# Side-chain replacements in a minibinder against a fructose-specific IIA component

The starting design is a 70-residue minibinder that lays two helices against the fructose-specific IIA component of the phosphotransferase system (PTS) from Lactobacillales. All structures and binding outcomes described here are computed, and none is measured.

Target sequence: MIDKNLIRVDVDMPLKKDVFAYLAGLVVENGYADDTDQVYKSLLSREEEGTTGMMDGFAIPHAKSQAVIKPGITVLKLKNGVEWESMDGKLIDSVIALFIPETEVGSTHLTYLSKIARILMKNDFKNYFKEAHEIEEIETVFNKYLEL

Starting design: GKKELTEEEKLAERLRKMMIHDVVDFIKKAGLDNKEETKLIIKMAKILSKIFGVPAKDLEKEILEKVENQ

Modelled complex:
Amino acid sequence: MIDKNLIRVDVDMPLKKDVFAYLAGLVVENGYADDTDQVYKSLLSREEEGTTGMMDGFAIPHAKSQAVIKPGITVLKLKNGVEWESMDGKLIDSVIALFIPETEVGSTHLTYLSKIARILMKNDFKNYFKEAHEIEEIETVFNKYLEL
Amino acid sequence: GKKELTEEEKLAERLRKMMIHDVVDFIKKAGLDNKEETKLIIKMAKILSKIFGVPAKDLEKEILEKVENQ
């Protein structure tokens, strides 16, 4: 079940690193993590290993960090496209981010990421997600497609 | 044309590459002995195989090769 407190729409950030700072703040504010700077650095470190910008305006930034208290999925609809060096060269406006505690085994990380990957390969999910404008609409789309 | 993959197939390939990268990185950083490393590779290859429809043994080989090539 997606936590609607981790869904944000109309997010307007100029740079990818500003989106990471926003994400880090969001998960700390909502009790999923306890150190904003550590989460931010973990997102940056993972991104430096290779872009998390996929295709069709979607990015899946993710971090495993000691600062993360419990697994979290965040969802952002960006107001303006952000450069993310995505694999198809398109700007990113749809962010699905994953946060995993350092103490979790790697299979938890892969399980969550695999579920996100499966829905991203579904055109109807992508179309409904792109058409959603409100937090409740996004929550409904995720509850329909993400089987957790 | 030079690119005959559908948009769906392109996305699947990108996701697969990203997930293999993350799996390889996790295994390298875990500090496991050879027995535990092999168990983890097999487990993760099975998960990826179910997602992407690639034989698990092909993914085991790819992951092992990437773990060994630093």

Helix 1 supplies most of the interface. Its L11, L15, M18 and M19 cover a nonpolar target surface that includes M54, M55, L110, L113 and M121, while its D22 forms a salt bridge with target R46 and a hydrogen bond to target H62. Helix 2 lies alongside, setting K43, M44, I47, I51 and F52 against the target between G106 and M121. Each candidate is made from the current lead, initially this design, and compared with it.

## 1. E8L+I51D

Should E8L+I51D be adopted, the target is predicted to be held more weakly. In the lead, binder E8 hydrogen-bonds to target N123, and binder I51 rests on target S114 and R118. The candidate cannot be placed reliably, so its contacts are unknown. Leucine cannot keep that hydrogen bond and aspartate is costly to bury, so either replacement could be responsible. Neither is kept.

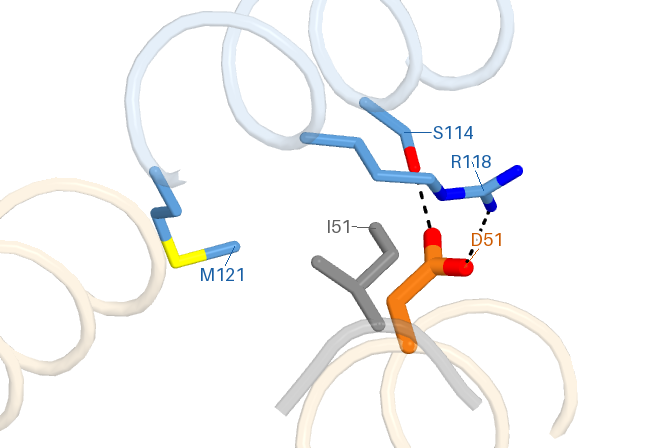
I51D is shown near target S114, R118 and M121, with the old side chain in gray, the new one in orange and target residues in blue. Here and below, any dashes link polar atoms that lie close in one sampled model; the text follows the consensus of the predictions, so the two can differ.

## 2. F26D

F26D greatly raises this binder's predicted affinity. The phenylalanine lies against target G106, whereas the aspartate forms a salt bridge with target K64 and both touches and hydrogen-bonds to target H109. A polar group appears to suit these neighbours better than an aromatic ring, even though binder K29 loses its salt bridge to target E49. This candidate becomes the current lead.

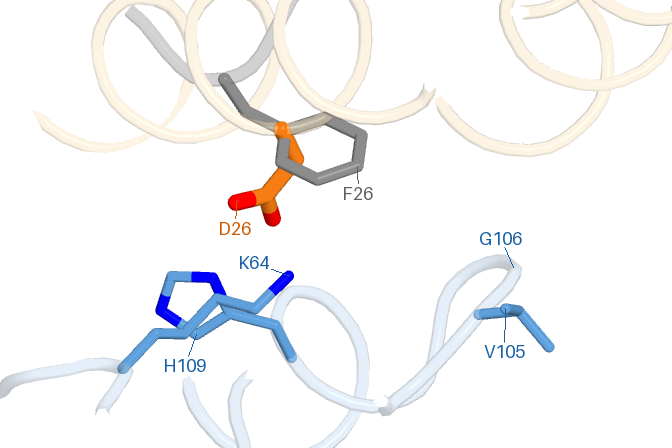
F26D is shown with target K64, V105, G106 and H109.

## 3. M44F

The binding outlook for M44F is likely negative. Binder M44 contacts target S107 and L110, while phenylalanine meets target G106 and L110. Binder D26, L40 and K43 all lose packing, which suggests that the rigid ring disturbs a region where flexible methionine fits. M44 stays.

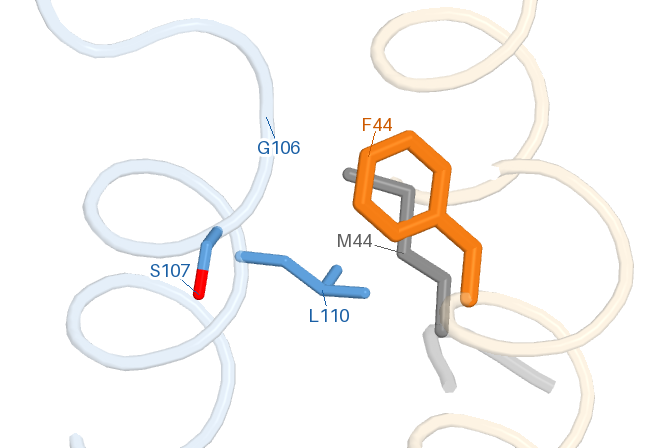
M44F is shown with target G106, S107 and L110.

## 4. M19Y+I51K

With M19Y+I51K adopted, the target is expected to be held far more weakly. In the lead, binder M19 nestles among target L110, L113, S114 and A117, and binder I51 touches target S114. No dependable arrangement emerges for the candidate. Tyrosine may crowd its site and lysine may be repelled by target R118, but this pair cannot separate the effects. The lead is unchanged.

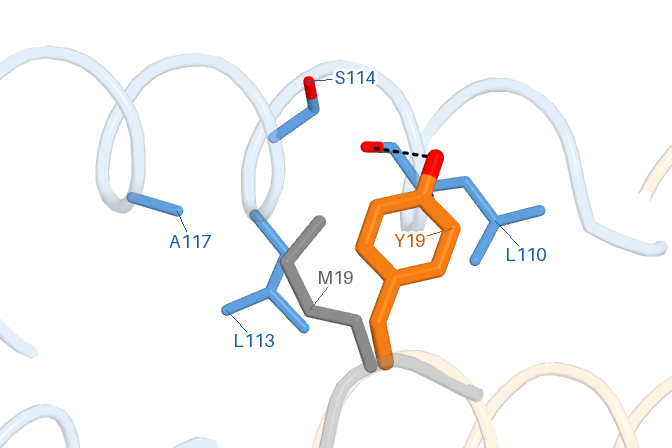
M19Y is shown with target L110, L113, S114 and A117.

## 5. M19Y

On its own, M19Y sharply lowers predicted affinity. The complex is again too uncertain to interpret. A plausible explanation is that the space binder M19 fills on the target helix cannot take a broad ring with a polar tip. Tyrosine is therefore enough to account for the preceding result, leaving the effect of I51K unresolved. M19 is retained.

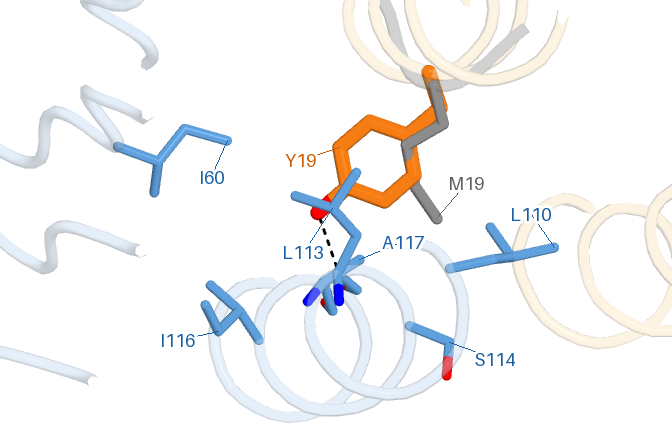
M19Y is shown among target I60, L110, L113, S114, I116 and A117.

## 6. K43E

For K43E, the binding outlook is likely neutral. Lysine and glutamate both lie against target S107 and hydrogen-bond to it. A serine hydroxyl can donate or accept a hydrogen bond, which may explain why reversing the charge matters so little. The lead keeps K43.

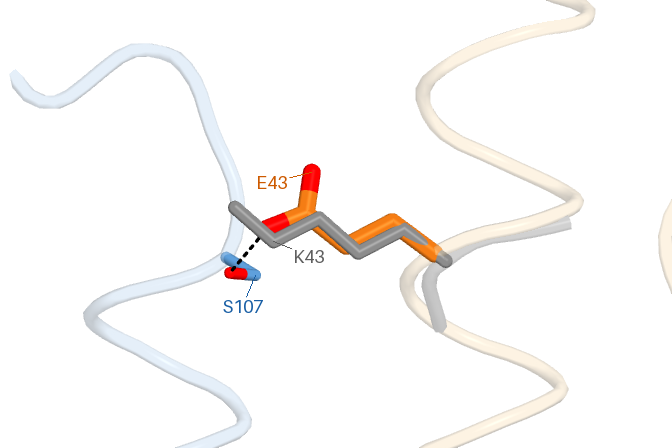
K43E is shown beside target S107.

## 7. F52I

Should F52I be adopted, the modelled hold on the target becomes far weaker. Binder F52 reaches target M121, but isoleucine finds no lasting partner. Contacts also shift elsewhere: binder L11 gains target L120, for example, while binder K43 loses its hydrogen bond to target S107. The large ring may help to seat the whole binder, and it stays.

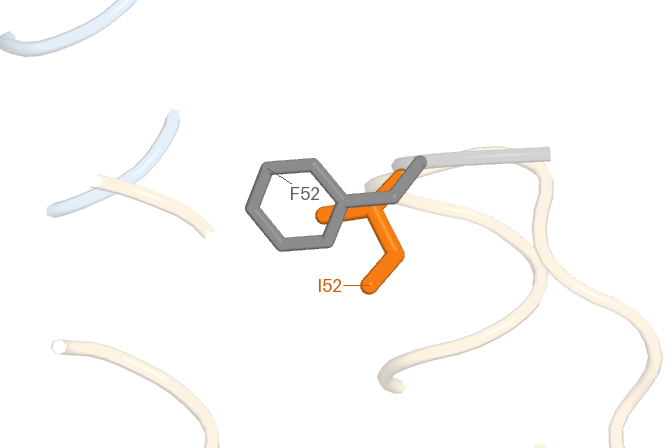
F52I is shown with the old binder laid onto the new pose and no target residue near enough to draw.

## 8. R14K+D26N

The computed effect of R14K+D26N is a steep fall in affinity. Binder K14 preserves the arginine's contacts with target M54 and M87. Binder N26, however, only grazes target K64, giving up the salt bridge and the hydrogen bond to target H109. Binder F52 also leaves target M121. These changes point toward position 26, although R14K cannot be excluded. The pair is set aside.

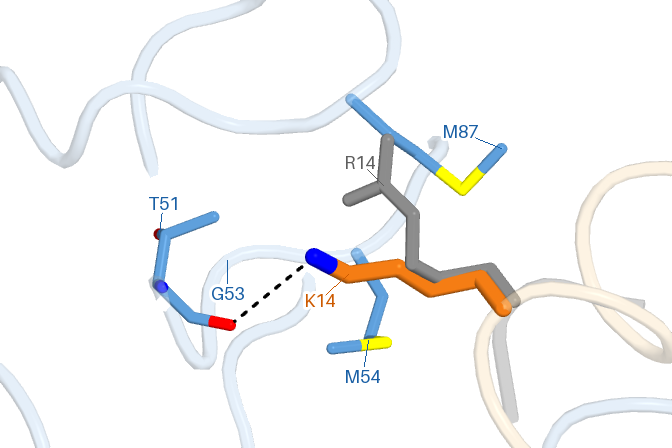
R14K is shown with target T51, G53, M54 and M87.

## 9. K10R+D26Q

The outlook for K10R+D26Q is that binding likely stays about the same. Binder position 10 only brushes target M87 with either side chain. Binder Q26 exchanges the aspartate's bonds to target K64 and H109 for a hydrogen bond to the backbone of target G106. Unless R10 compensates, a well-placed hydrogen bond seems able to stand in for the charge. The lead remains as it is.

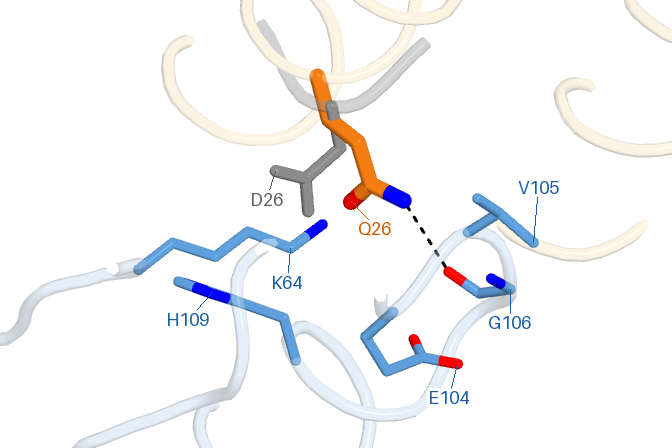
D26Q is shown with target K64, E104, V105, G106 and H109.

## 10. I51Q+F52W

If I51Q+F52W is adopted, the target is predicted to be held about equally tightly. Binder Q51 stays against target S114 and adds hydrogen bonds to it and to target R118. Binder W52 skims target A117 and leaves target M121, which binder A12 now contacts. Gains and losses may cancel, or each replacement may simply be tolerated. Neither is carried forward.

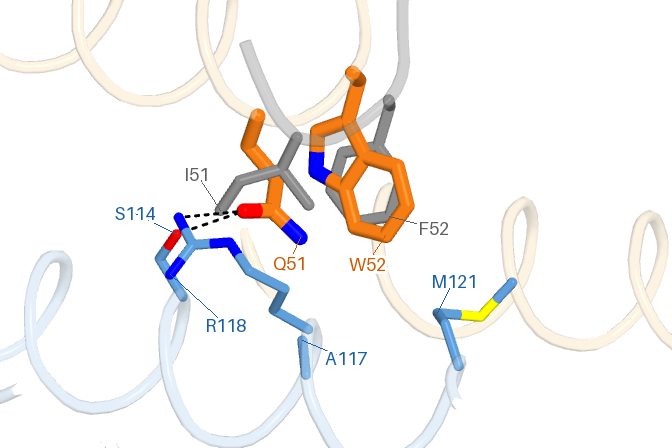
I51Q+F52W is shown with target S114, A117, R118 and M121.

## 11. M18S+D26S

M18S+D26S greatly lowers the binder's modelled affinity. In the lead, binder M18 fits against target I60, H62 and L113, while binder D26 engages target K64 and H109. The candidate has no trustworthy placement. Serine may be too small to fill the first site or too short to bond at the second, and their shares of the loss are unknown. Both replacements are dropped.

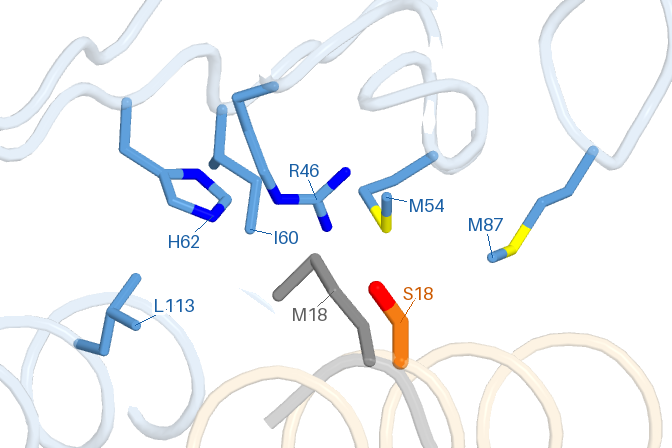
M18S is shown among target R46, M54, I60, H62, M87 and L113.

## 12. D25Q+I51T

The binding outlook for D25Q+I51T is likely positive. Binder D25 places a negative charge near target E49, whereas neutral glutamine makes only glancing contact there. Binder T51 rests on target S114, as isoleucine does. Relief of repulsion is a reasonable explanation, although threonine may also suit its polar neighbour. Both replacements enter the current lead.

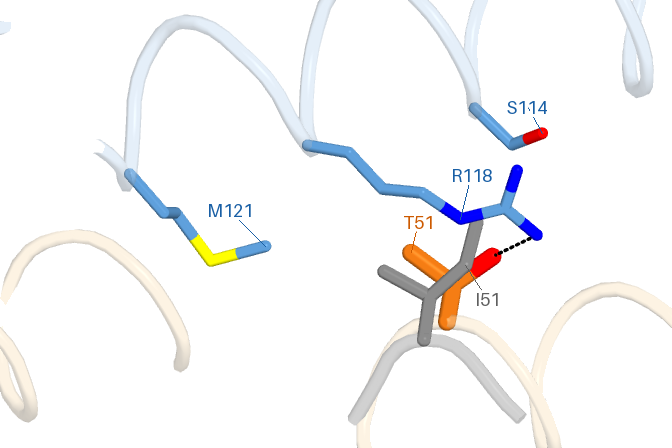
I51T is shown with target S114, R118 and M121.

## 13. D22T+L40A

Should D22T+L40A be adopted, a weaker hold on the target is expected. Binder T22 lies against target H109 and L113 but lacks the aspartate's salt bridge to target R46 and hydrogen bond to target H62. Shortening binder L40 removes its contact with target G106. These losses apparently outweigh the removal of another negative charge near target E49, though neither replacement is tested alone. The lead stands.

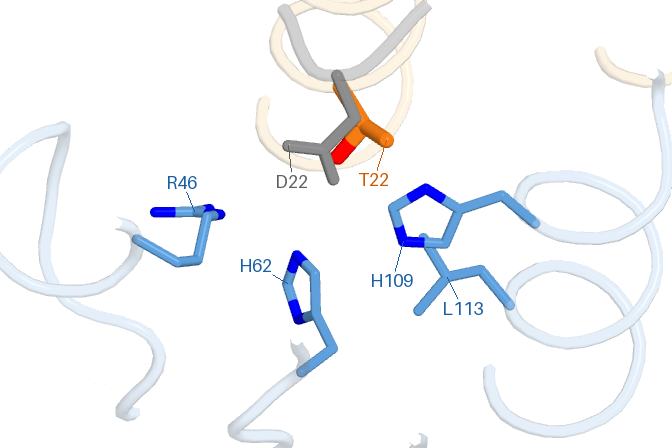
D22T is shown with target R46, H62, H109 and L113.

## 14. A12M+L40F

A12M+L40F leaves predicted affinity essentially unchanged. Binder M12 settles against target M121, which alanine scarcely reaches, and binder F40 meets target G106 just as leucine does. Binder T51 also gains a hydrogen bond to target S114. The contacts do not explain why these additions bring no benefit, and the pair is not kept.

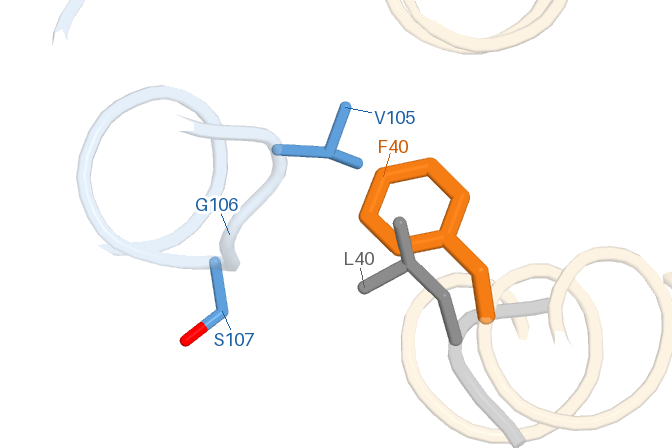
L40F is shown with target V105, G106 and S107.

## 15. E7K+V23A

For E7K+V23A, the binding outlook is likely positive. Binder K7 keeps the glutamate's contact with target M55 and adds a salt bridge to target D56, despite lying near positively charged target K90. Binder A23, like valine, touches target L110. Elsewhere, binder D22 gains packing against target L113, and binder T51 hydrogen-bonds to target S114. The new charge pair may drive the gain, but the smaller alanine could also allow closer seating. This candidate becomes the current lead.

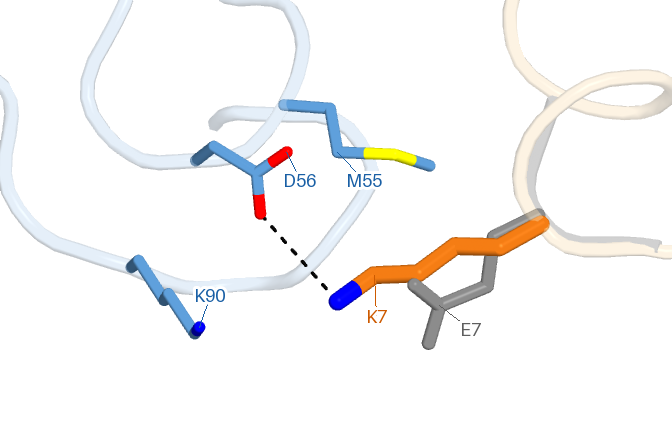
E7K is shown with target M55, D56 and K90.

## 16. A12K+K43R

With A12K+K43R adopted, the target is modelled as held about as tightly as before. Binder K12 makes fuller contact with target M121 than alanine does, while binder R43 largely withdraws from target S107. The result agrees with the tolerance already seen at both positions, and the lead is retained.

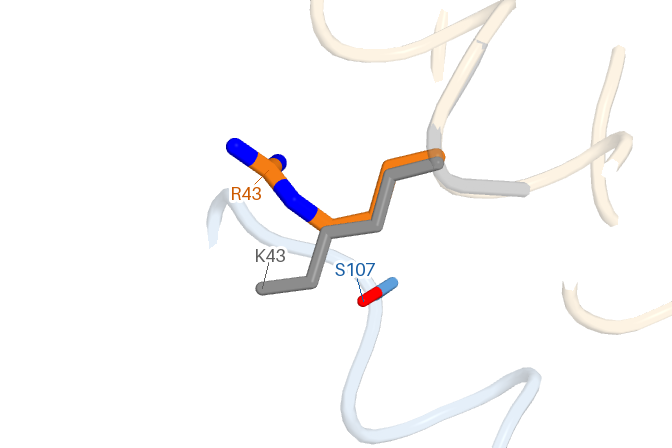
K43R is shown beside target S107.

## 17. K7Y+H21D

K7Y+H21D lowers this binder's computed affinity. Binder Y7 still lies on target M55 but loses the salt bridge to target D56. Binder H21 hydrogen-bonds to target E49, whereas aspartate makes no stable contact and may be repelled by that glutamate. Either lost interaction could explain the decline, and neither replacement is kept.

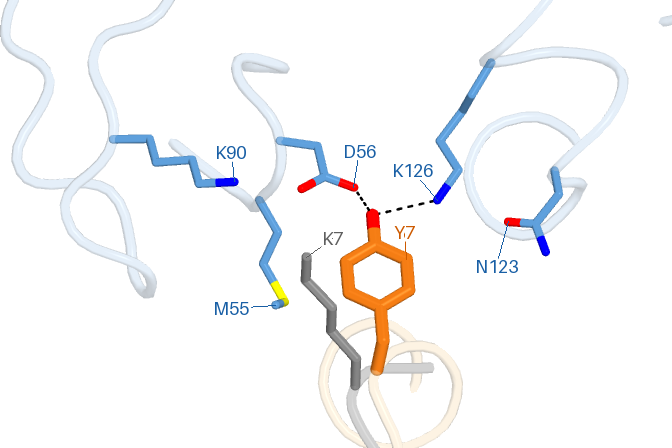
K7Y is shown with target M55, D56, K90, N123 and K126.

## The final design and the target's preferences

The best design overall is candidate 15, which carries E7K+V23A+D25Q+F26D+I51T and is predicted to bind far better than the start, with a confidently modelled interface.

Final design: GKKELTKEEKLAERLRKMMIHDAVQDIKKAGLDNKEETKLIIKMAKILSKTFGVPAKDLEKEILEKVENQ

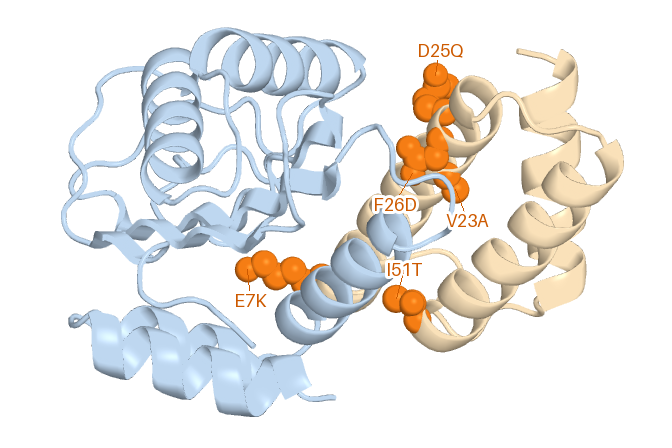
The final complex is shown with the target in pale blue, the binder in pale orange and the side chains that differ from the start as orange spheres.

The predictions favor a nonpolar centre, in which binder L11, L15, M18, M19, M44 and F52 cover the target around M54, I60, L110 and M121. Single replacements give the clearest guidance, supporting flexible methionine over the aromatic rings tried at binder positions 19 and 44, and phenylalanine over isoleucine at 52. Binder positions 12 and 43 appear permissive.

Around that centre, the predictions favor polar groups matched to their target neighbours. Binder position 26 is best supported, with aspartate reaching target K64 and H109 and glutamine a possible alternative. Paired replacements suggest, less firmly, keeping binder D22 against target R46 and H62, binder K7 against target D56, and binder H21 and Q25 near target E49, along with a small residue at binder position 23 and a neutral hydrogen-bonding one at 51. On the same paired evidence, the changes to avoid in the binder are shrinking M18, placing asparagine or serine at 26, and putting aspartate at 21, 25 or 51.